The target is an HPF/RaiA family ribosome-associated protein from a Bacteroidales bacterium.

Target sequence: MEIKVQSIKFDADQKLLDFIDKKVGRIDKYYEDIVRTEVNLSLLADPQNKNVKIIVYIPGTEIIVEKNADTFEEAIVDCVGVLKGALVSAKEKRFK

Starting nanobody (both chains are numbered sequentially): EVQLVESGGGLVQAGGSLRLSCVASGILTDDTDLAWYRQPPGNERDWVATILGSVAGYADSVKGRFTVSRDNAKNTLYLQMNSLEPEDTATYYCWDDDNEIWGQGTLVTVSS

Predicted starting complex, target first:
């Protein structure tokens, strides 16, 4: 599975990029036909200003999760938790 | 073969606290991804909390009230649940992502 990471108006360090690759890369266990995954990192003006938006493209649709936290790592873990549940549900709903 | 055994569930009044335990038969390391899910009566399993390495994540509905942790020396995952509400009533399951194994579940009932 290919993961595209973008950071808006800042440079993500390698430790954060490695964390994303390791933890987000595991979501293909829950849906075998993931086309690609995009991870968008940004900083907001508000408290808990680390924003993570993850878009998972699957055949026919996409799953979008967006979370804010005090650190990018925390927001990523929150996103992954939601994504795993959403991917399981999407697999179950593929019945025709 | 890895097995997971949950314990610590029970009946508690709203506002109360419980600590759930999940003992793994395998070795837990900082690379092991572990999670808590819950299944309210008559509903599907919902994600509650995850620990990935040293970083914990929580569903919005439990954030600030629940704390996930692990003790690798005891091969145990914990969920500390505070300020419990009736909507927290569910069977709680631990999940080992690497082995794709669920535990048997432990029932938590929160009365008003």
């Amino acid at each position: 599975m290919e993961i595209k990471v973008q950071s808006i108006k800042f440079d993500a360090d390698q430790k954060l990029l490695d964390f994303i690759d390791k933890k987000v890369g595991r979501i293909d266990k829950y849906y075998e036909d993931i086309v690609r995954t995009e991870v968008n990192l940004s900083l907001l003006a508000d408290p808990q200003n680390k924003n993570v938006k993850i878009i998972v493209y699957i055949p026919g649709t996409e799953i979008i999760v967006e979370k804010n936290a005090d650190t990018f790592e925390e927001a990523i873990v929150d996103c992954v938790g939601v994504l795993k549940g959403a991917l399981v549900s999407a697999k179950e709903k593929r019945f025709k | 073969e890895v097995q997971l055994v949950e314990s610590g569930g029970g009946l508690v009044q709203a506002g109360g606290s419980l600590r759930l335990s999940c003992v793994a038969s395998g070795i837990l390391t900082d690379d092991t991804d572990l999670a808590w899910y819950r299944q309210p009566p008559g509903n599907e399993r919902d994600w509650v909390a995850t620990i990935l390495g040293s970083v914990a994540g929580y569903a919005d509905s439990v954030k600030g009230r629940f704390t996930v942790s692990r003790d690798n020396a005891k091969n145990t995952l914990y969920l500390q649940m505070n300020s419990l509400e009736p909507e927290d009533t569910a069977t709680y399951y631990c999940w080992d992502d690497d082995n794709e194994i669920w535990g048997q579940g432990t029932l938590v009932t929160v009365s008003s």

Every structure and outcome here is a computed prediction, and no binding has been measured.

Round 1 puts glycine in place of the nanobody's Asp31, a CDR1 residue that forms a salt bridge with the target's Lys22. The variant is a poorer predicted binder than its parent, the best design so far, and is dropped. It has no reliable pose on the target, perhaps because glycine gives up the charge pairing and loosens the loop.

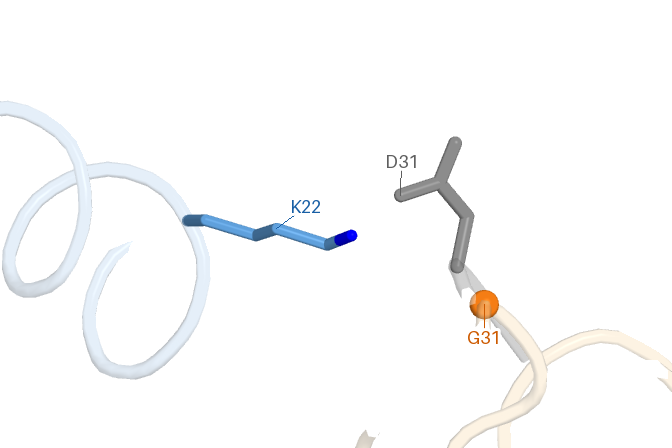
Glycine in place of Asp31 near Lys22, with the old side chain gray, the new residue orange and the target's residues blue. Only one of the repeated predictions is pictured each time, with dashes for its possible hydrogen bonds; only those that persist from model to model count as bonds in the text.

Round 2 tries glycine in place of Glu100, in CDR3, which only grazes the target's Lys29. Predicted binding is essentially unchanged, and the parent stays. Gly100 makes no lasting contact, so the glutamate probably contributes little.

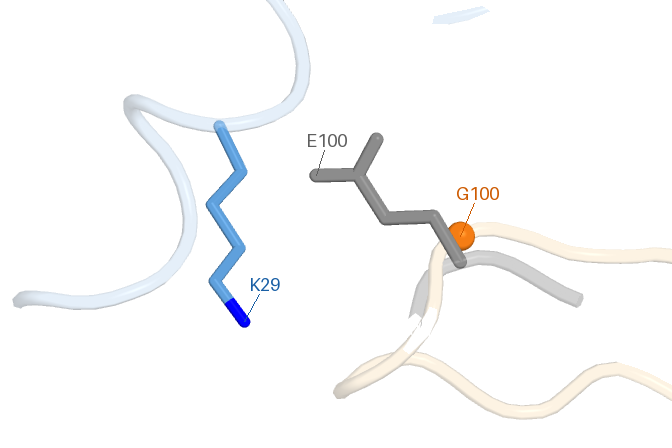
Glycine in place of Glu100, with the target's Lys29.

Round 3 makes two CDR2 mutations, asparagine in place of Gly53 and serine in place of Gly57. Gly53 brushes the target's Lys23, and Gly57 its Val77 and Asp78. The result is a poorer predicted binder, with an uncertain placement. Either side chain could crowd the interface or strain a backbone shape that suits glycine.

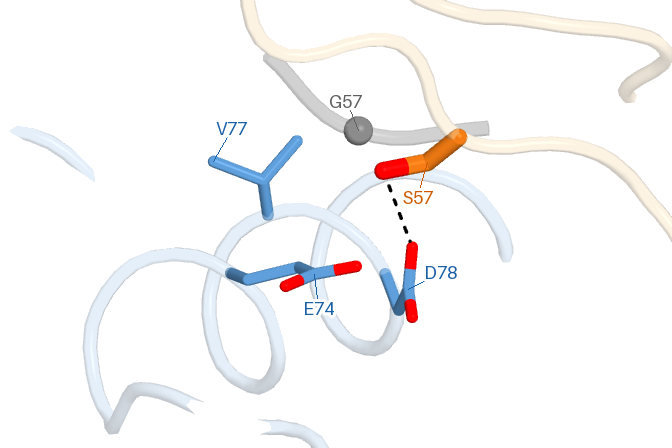
Serine in place of Gly57, with the target's Glu74, Val77 and Asp78.

Round 4 has arginine in place of Val55, a CDR2 residue resting against the target's Phe19, Glu73, Glu74 and Val77. This variant is a poorer predicted binder, and no convincing complex emerges. Although the glutamates offer opposite charges, the site seems to need compact, nonpolar packing against Phe19 and Val77.

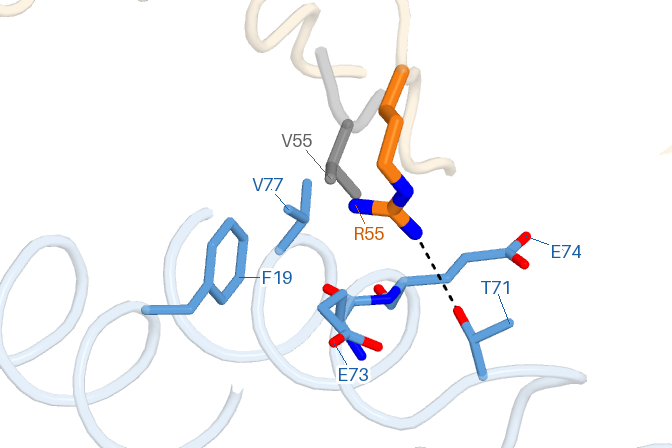
Arginine in place of Val55, among the target's Phe19, Glu73, Glu74 and Val77.

Round 5 combines glutamine in place of Tyr58 with asparagine in place of Asp97. Tyr58, in CDR2, makes a backbone hydrogen bond to the target's Asp78. Asp97, in CDR3, has salt bridges to the target's Lys29 and Lys84, a backbone hydrogen bond to Lys29 and a hydrogen bond to Tyr30. Together the mutations give a poorer predicted binder without a dependable pose. The lost charge is a plausible cause, though the glutamine may also matter.

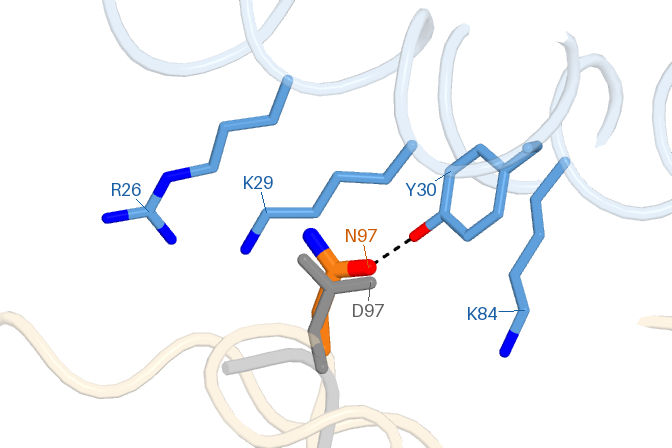
Asparagine in place of Asp97, with the target's Arg26, Lys29, Tyr30 and Lys84.

Round 6 puts serine in place of Asp97 alone, at the same contacts with the target's Lys29, Tyr30 and Lys84. It is a poorer predicted binder and cannot be placed with confidence. Serine can hydrogen-bond but is short and neutral, which suggests that these lysines need an acidic partner.

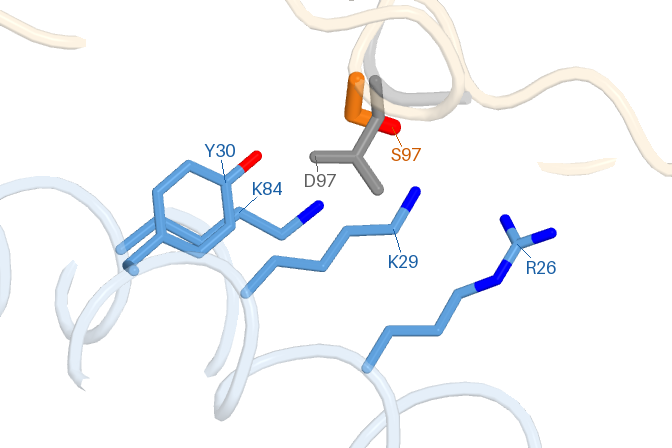
Serine in place of Asp97, overlaid on the parent's pose near the target's Lys29, Tyr30 and Lys84.

Round 7 uses serine in place of Val55, which lies against the target's Phe19, Glu73, Glu74 and Val77. The mutation yields a poorer predicted binder whose position is unresolved. With a small polar residue faring like a large charged one, valine's hydrophobic surface is probably what counts.

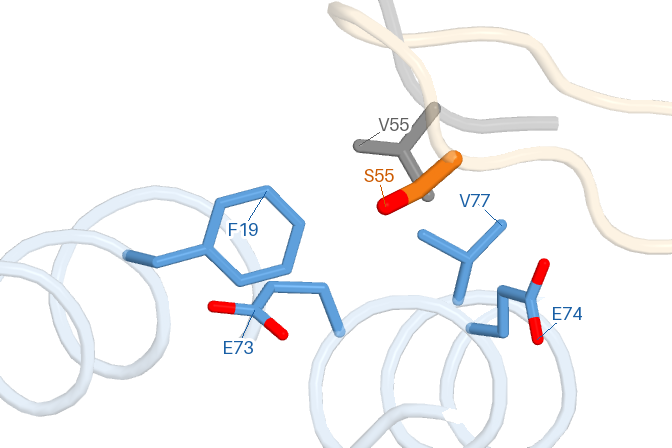
Serine in place of Val55, beside the target's Phe19, Glu73, Glu74 and Val77.

Round 8 pairs tyrosine in place of Asp31 with lysine in place of Leu52. Asp31 bridges to the target's Lys22, while Leu52, in CDR2, leans on its Lys23 and Val77. The double mutant is a poorer predicted binder, lacking a credible pose. It removes an acid and adds a positive charge beside target lysines, and either could be responsible.

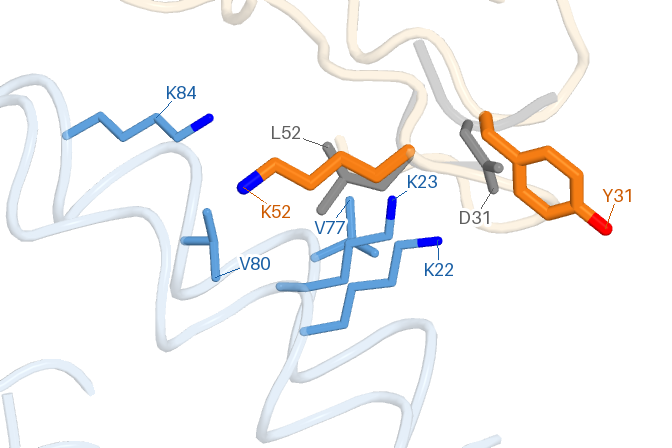
Tyrosine in place of Asp31 and lysine in place of Leu52, overlaid on the parent's pose near the target's Lys22, Lys23 and Val77.

Round 9 tries tyrosine in place of Leu52, the residue against the target's Lys23 and Val77. This design is a better predicted binder and becomes the parent. Tyr52 packs against the target's Phe19, Lys22 and Lys23 and hydrogen-bonds to Lys22. Its broad ring probably covers the phenylalanine and the lysines' hydrocarbon stems more fully than leucine can.

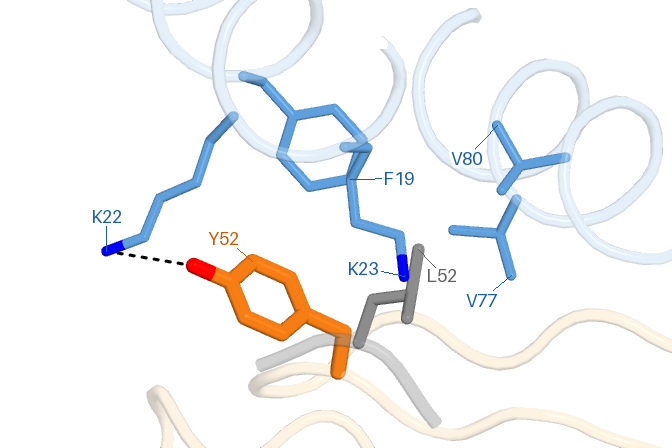
Tyrosine in place of Leu52, with the target's Phe19, Lys22, Lys23 and Val77.

Round 10 revisits serine in place of Val55, now with Tyr52 present; the valine still contacts the target's Phe19, Glu73, Glu74 and Val77. The variant is a far poorer predicted binder than the new parent, and no trustworthy pose remains. The tyrosine apparently cannot substitute for valine's share of the nonpolar patch.

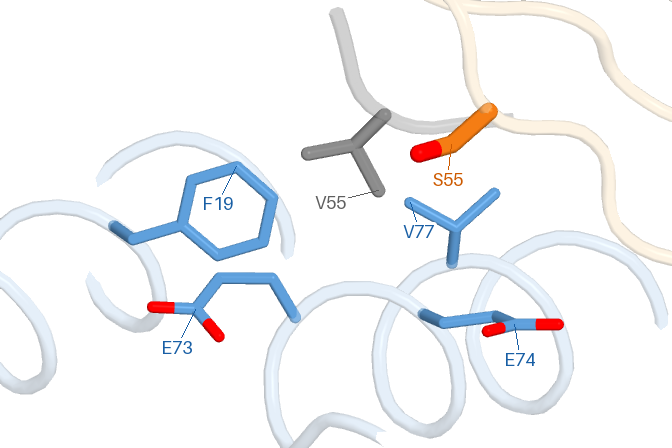
Serine in place of Val55 in the Tyr52 design, with the target's Phe19, Glu73, Glu74 and Val77.

Round 11 introduces valine in place of Ala56 and proline in place of Gly57. Both CDR2 residues skim the target's Val77 and Asp78, and Ala56 also its Glu74. A much poorer predicted binder results, with no settled orientation. Branching and proline both restrict the backbone and might distort this stretch, but their effects cannot be separated.

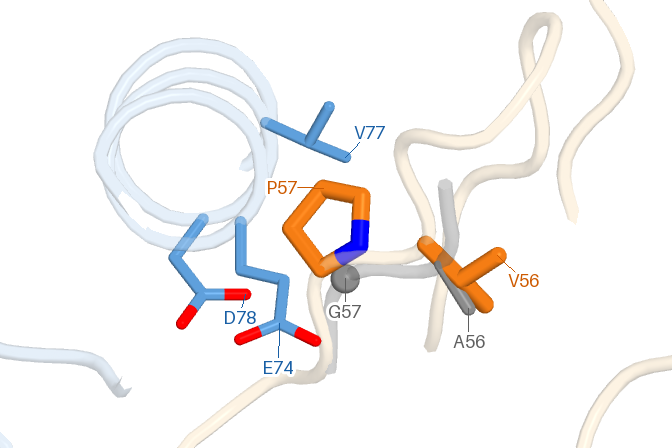
Valine in place of Ala56 and proline in place of Gly57, overlaid on the parent's pose near the target's Glu74, Val77 and Asp78.

Round 12 has lysine in place of Asp33 and asparagine in place of Gly57. In this parent, Asp33 of CDR1 forms salt bridges with the target's Lys23 and Lys84, while Gly57 lightly touches its Val77 and Asp78. The pair makes a far poorer predicted binder, and its docking is uncertain. Repulsion between lysines is a likely factor, though crowding at position 57 may contribute.

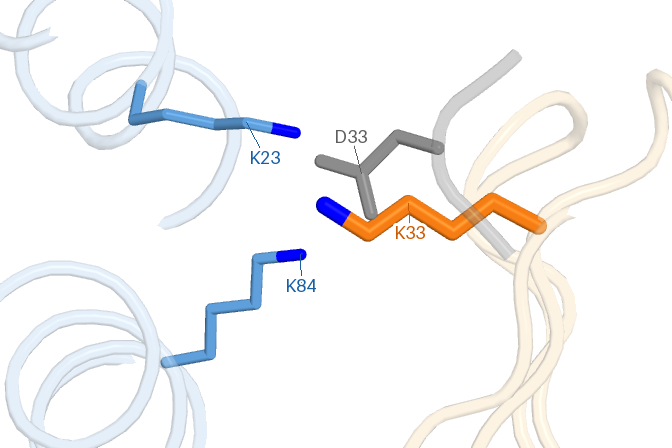
Lysine in place of Asp33, with the target's Lys23 and Lys84.

Round 13 puts tryptophan in place of both Asp97 and Glu100. Asp97 here pairs with the target's Arg26, Lys29 and Lys84 and hydrogen-bonds to Lys29 and Tyr30, whereas Glu100 hardly reaches Lys29. The design is a much poorer predicted binder, with no clear binding mode. Earlier rounds point to the loss of Asp97 more than Glu100, but the bulk of either ring could also interfere.

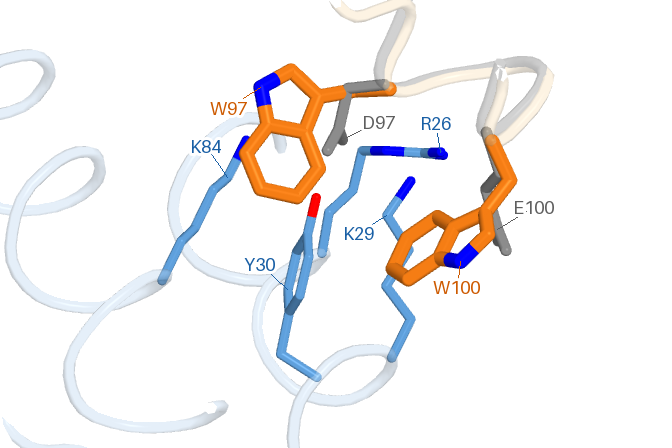
Tryptophan in place of Asp97 and Glu100, overlaid on the parent's pose near the target's Arg26, Lys29, Tyr30 and Lys84.

Round 14 tries glutamate in place of Asp97, amid the target's Arg26, Lys29, Tyr30 and Lys84. The mutation gives a better predicted binder and is carried forward with Tyr52. Glu97 keeps the hydrogen bonds and the lysine salt bridges, loses the bridge to Arg26, and packs against Arg26, Lys29 and Tyr30. The nanobody's framework Tyr37 also gains packing and a hydrogen bond with the target's Lys84. The extra methylene seems to improve the fit while preserving the charge.

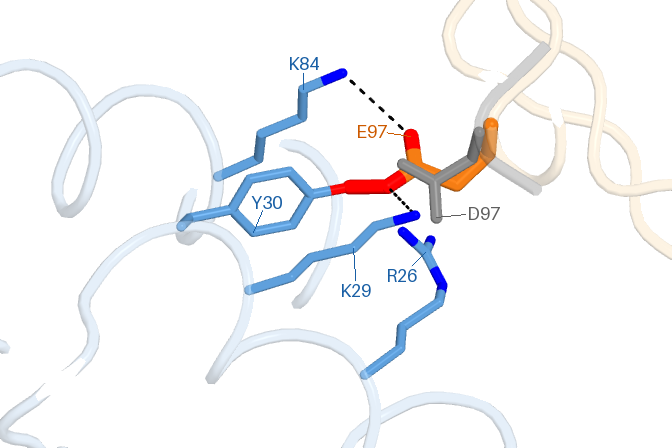
Glutamate in place of Asp97, with the target's Arg26, Lys29, Tyr30 and Lys84.

Round 15 places asparagine in place of Tyr52, whose ring now rests on the target's Phe19 and Lys23. This is a far poorer predicted binder, for which no firm pose is found. A short, polar amide presumably cannot supply the packing that leucine offers and tyrosine extends.

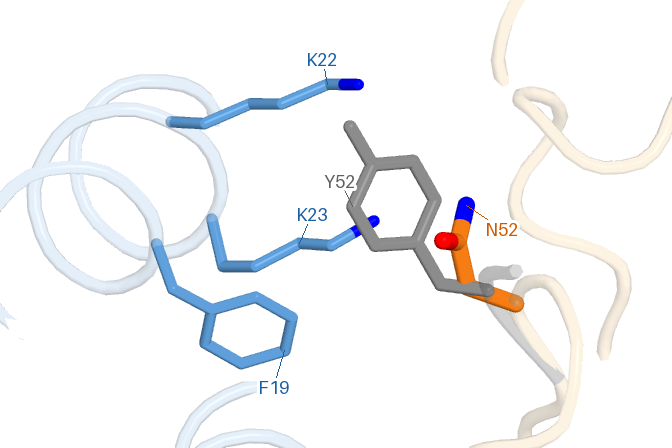
Asparagine in place of Tyr52, with the target's Phe19, Lys22 and Lys23.

Round 16 uses arginine in place of Asp33, currently salt-bridged to the target's Lys23 and Arg26. On its own, the mutation produces a much poorer predicted binder with no reliable placement. As with lysine here, the reversed charge probably turns attraction into repulsion.

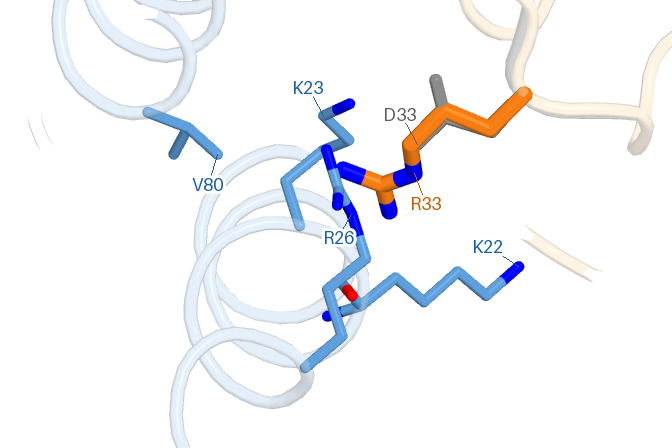
Arginine in place of Asp33, overlaid on the parent's pose near the target's Lys22, Lys23 and Arg26.

Round 17 combines histidine in place of Tyr58 with asparagine in place of Asp98. Tyr58 makes its backbone hydrogen bond to the target's Asp78. Asp98, in CDR3, paired with the target's Arg26 in the starting design but has no persistent contact in this parent. The variant is a better predicted binder, and both mutations are kept. His58 retains the backbone bond, and Asn98 hydrogen-bonds to Arg26. That contact may help, but neither mutation is tested alone.

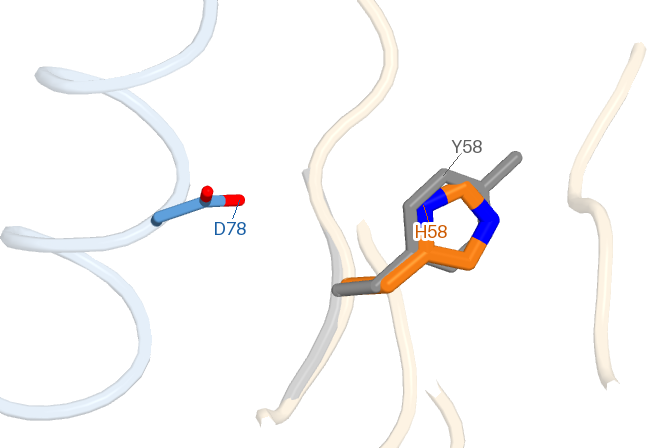
Histidine in place of Tyr58, with the target's Asp78.

The best design overall carries Tyr52, His58, Glu97 and Asn98. It is a far better predicted binder than the starting nanobody, and its interface is modelled with confidence.

Final sequence: EVQLVESGGGLVQAGGSLRLSCVASGILTDDTDLAWYRQPPGNERDWVATIYGSVAGHADSVKGRFTVSRDNAKNTLYLQMNSLEPEDTATYYCWDENNEIWGQGTLVTVSS

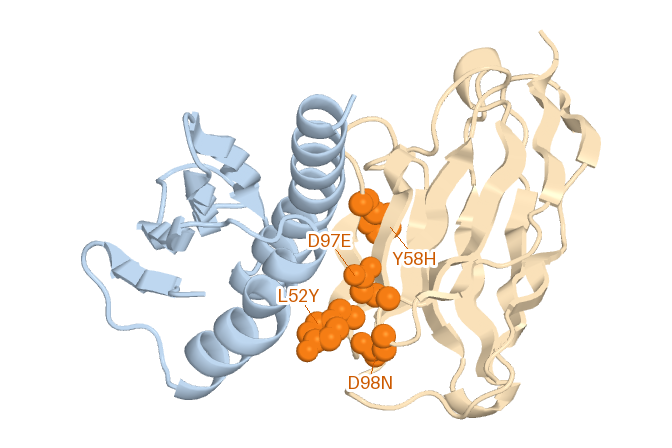
The final complex, with the target pale blue, the nanobody pale orange and the side chains that differ from the start as orange spheres.

Against this largely helical target surface, the predictions favor acids facing the basic residues and close packing on the nonpolar patch. On the nanobody, they favor aspartate at 33, facing the target's Lys23 and Arg26, and an acid at 97, preferably glutamate, facing its Lys29, Tyr30 and Lys84. Around the target's Phe19, they favor an aromatic tyrosine at 52 and a compact, hydrophobic valine at 55.

The nanobody's Tyr37, Trp47, Thr50, Asp60 and Lys63 add supporting contacts but are never varied. Its His58 and Asn98 are favored as a pair, hydrogen-bonding to the target's Asp78 and Arg26. The nanobody's Asp31 is worth keeping despite having no steady final contact, while its Glu100 appears dispensable.

The predictions disfavor positive charge at 33, loss of the acid at 97, and small polar or basic side chains at 52 and 55. Every variant that enlarges the nanobody's Gly53, Ala56 or Gly57 is also a poorer predicted binder, so small residues look safer there, although those mutations only ever come in pairs.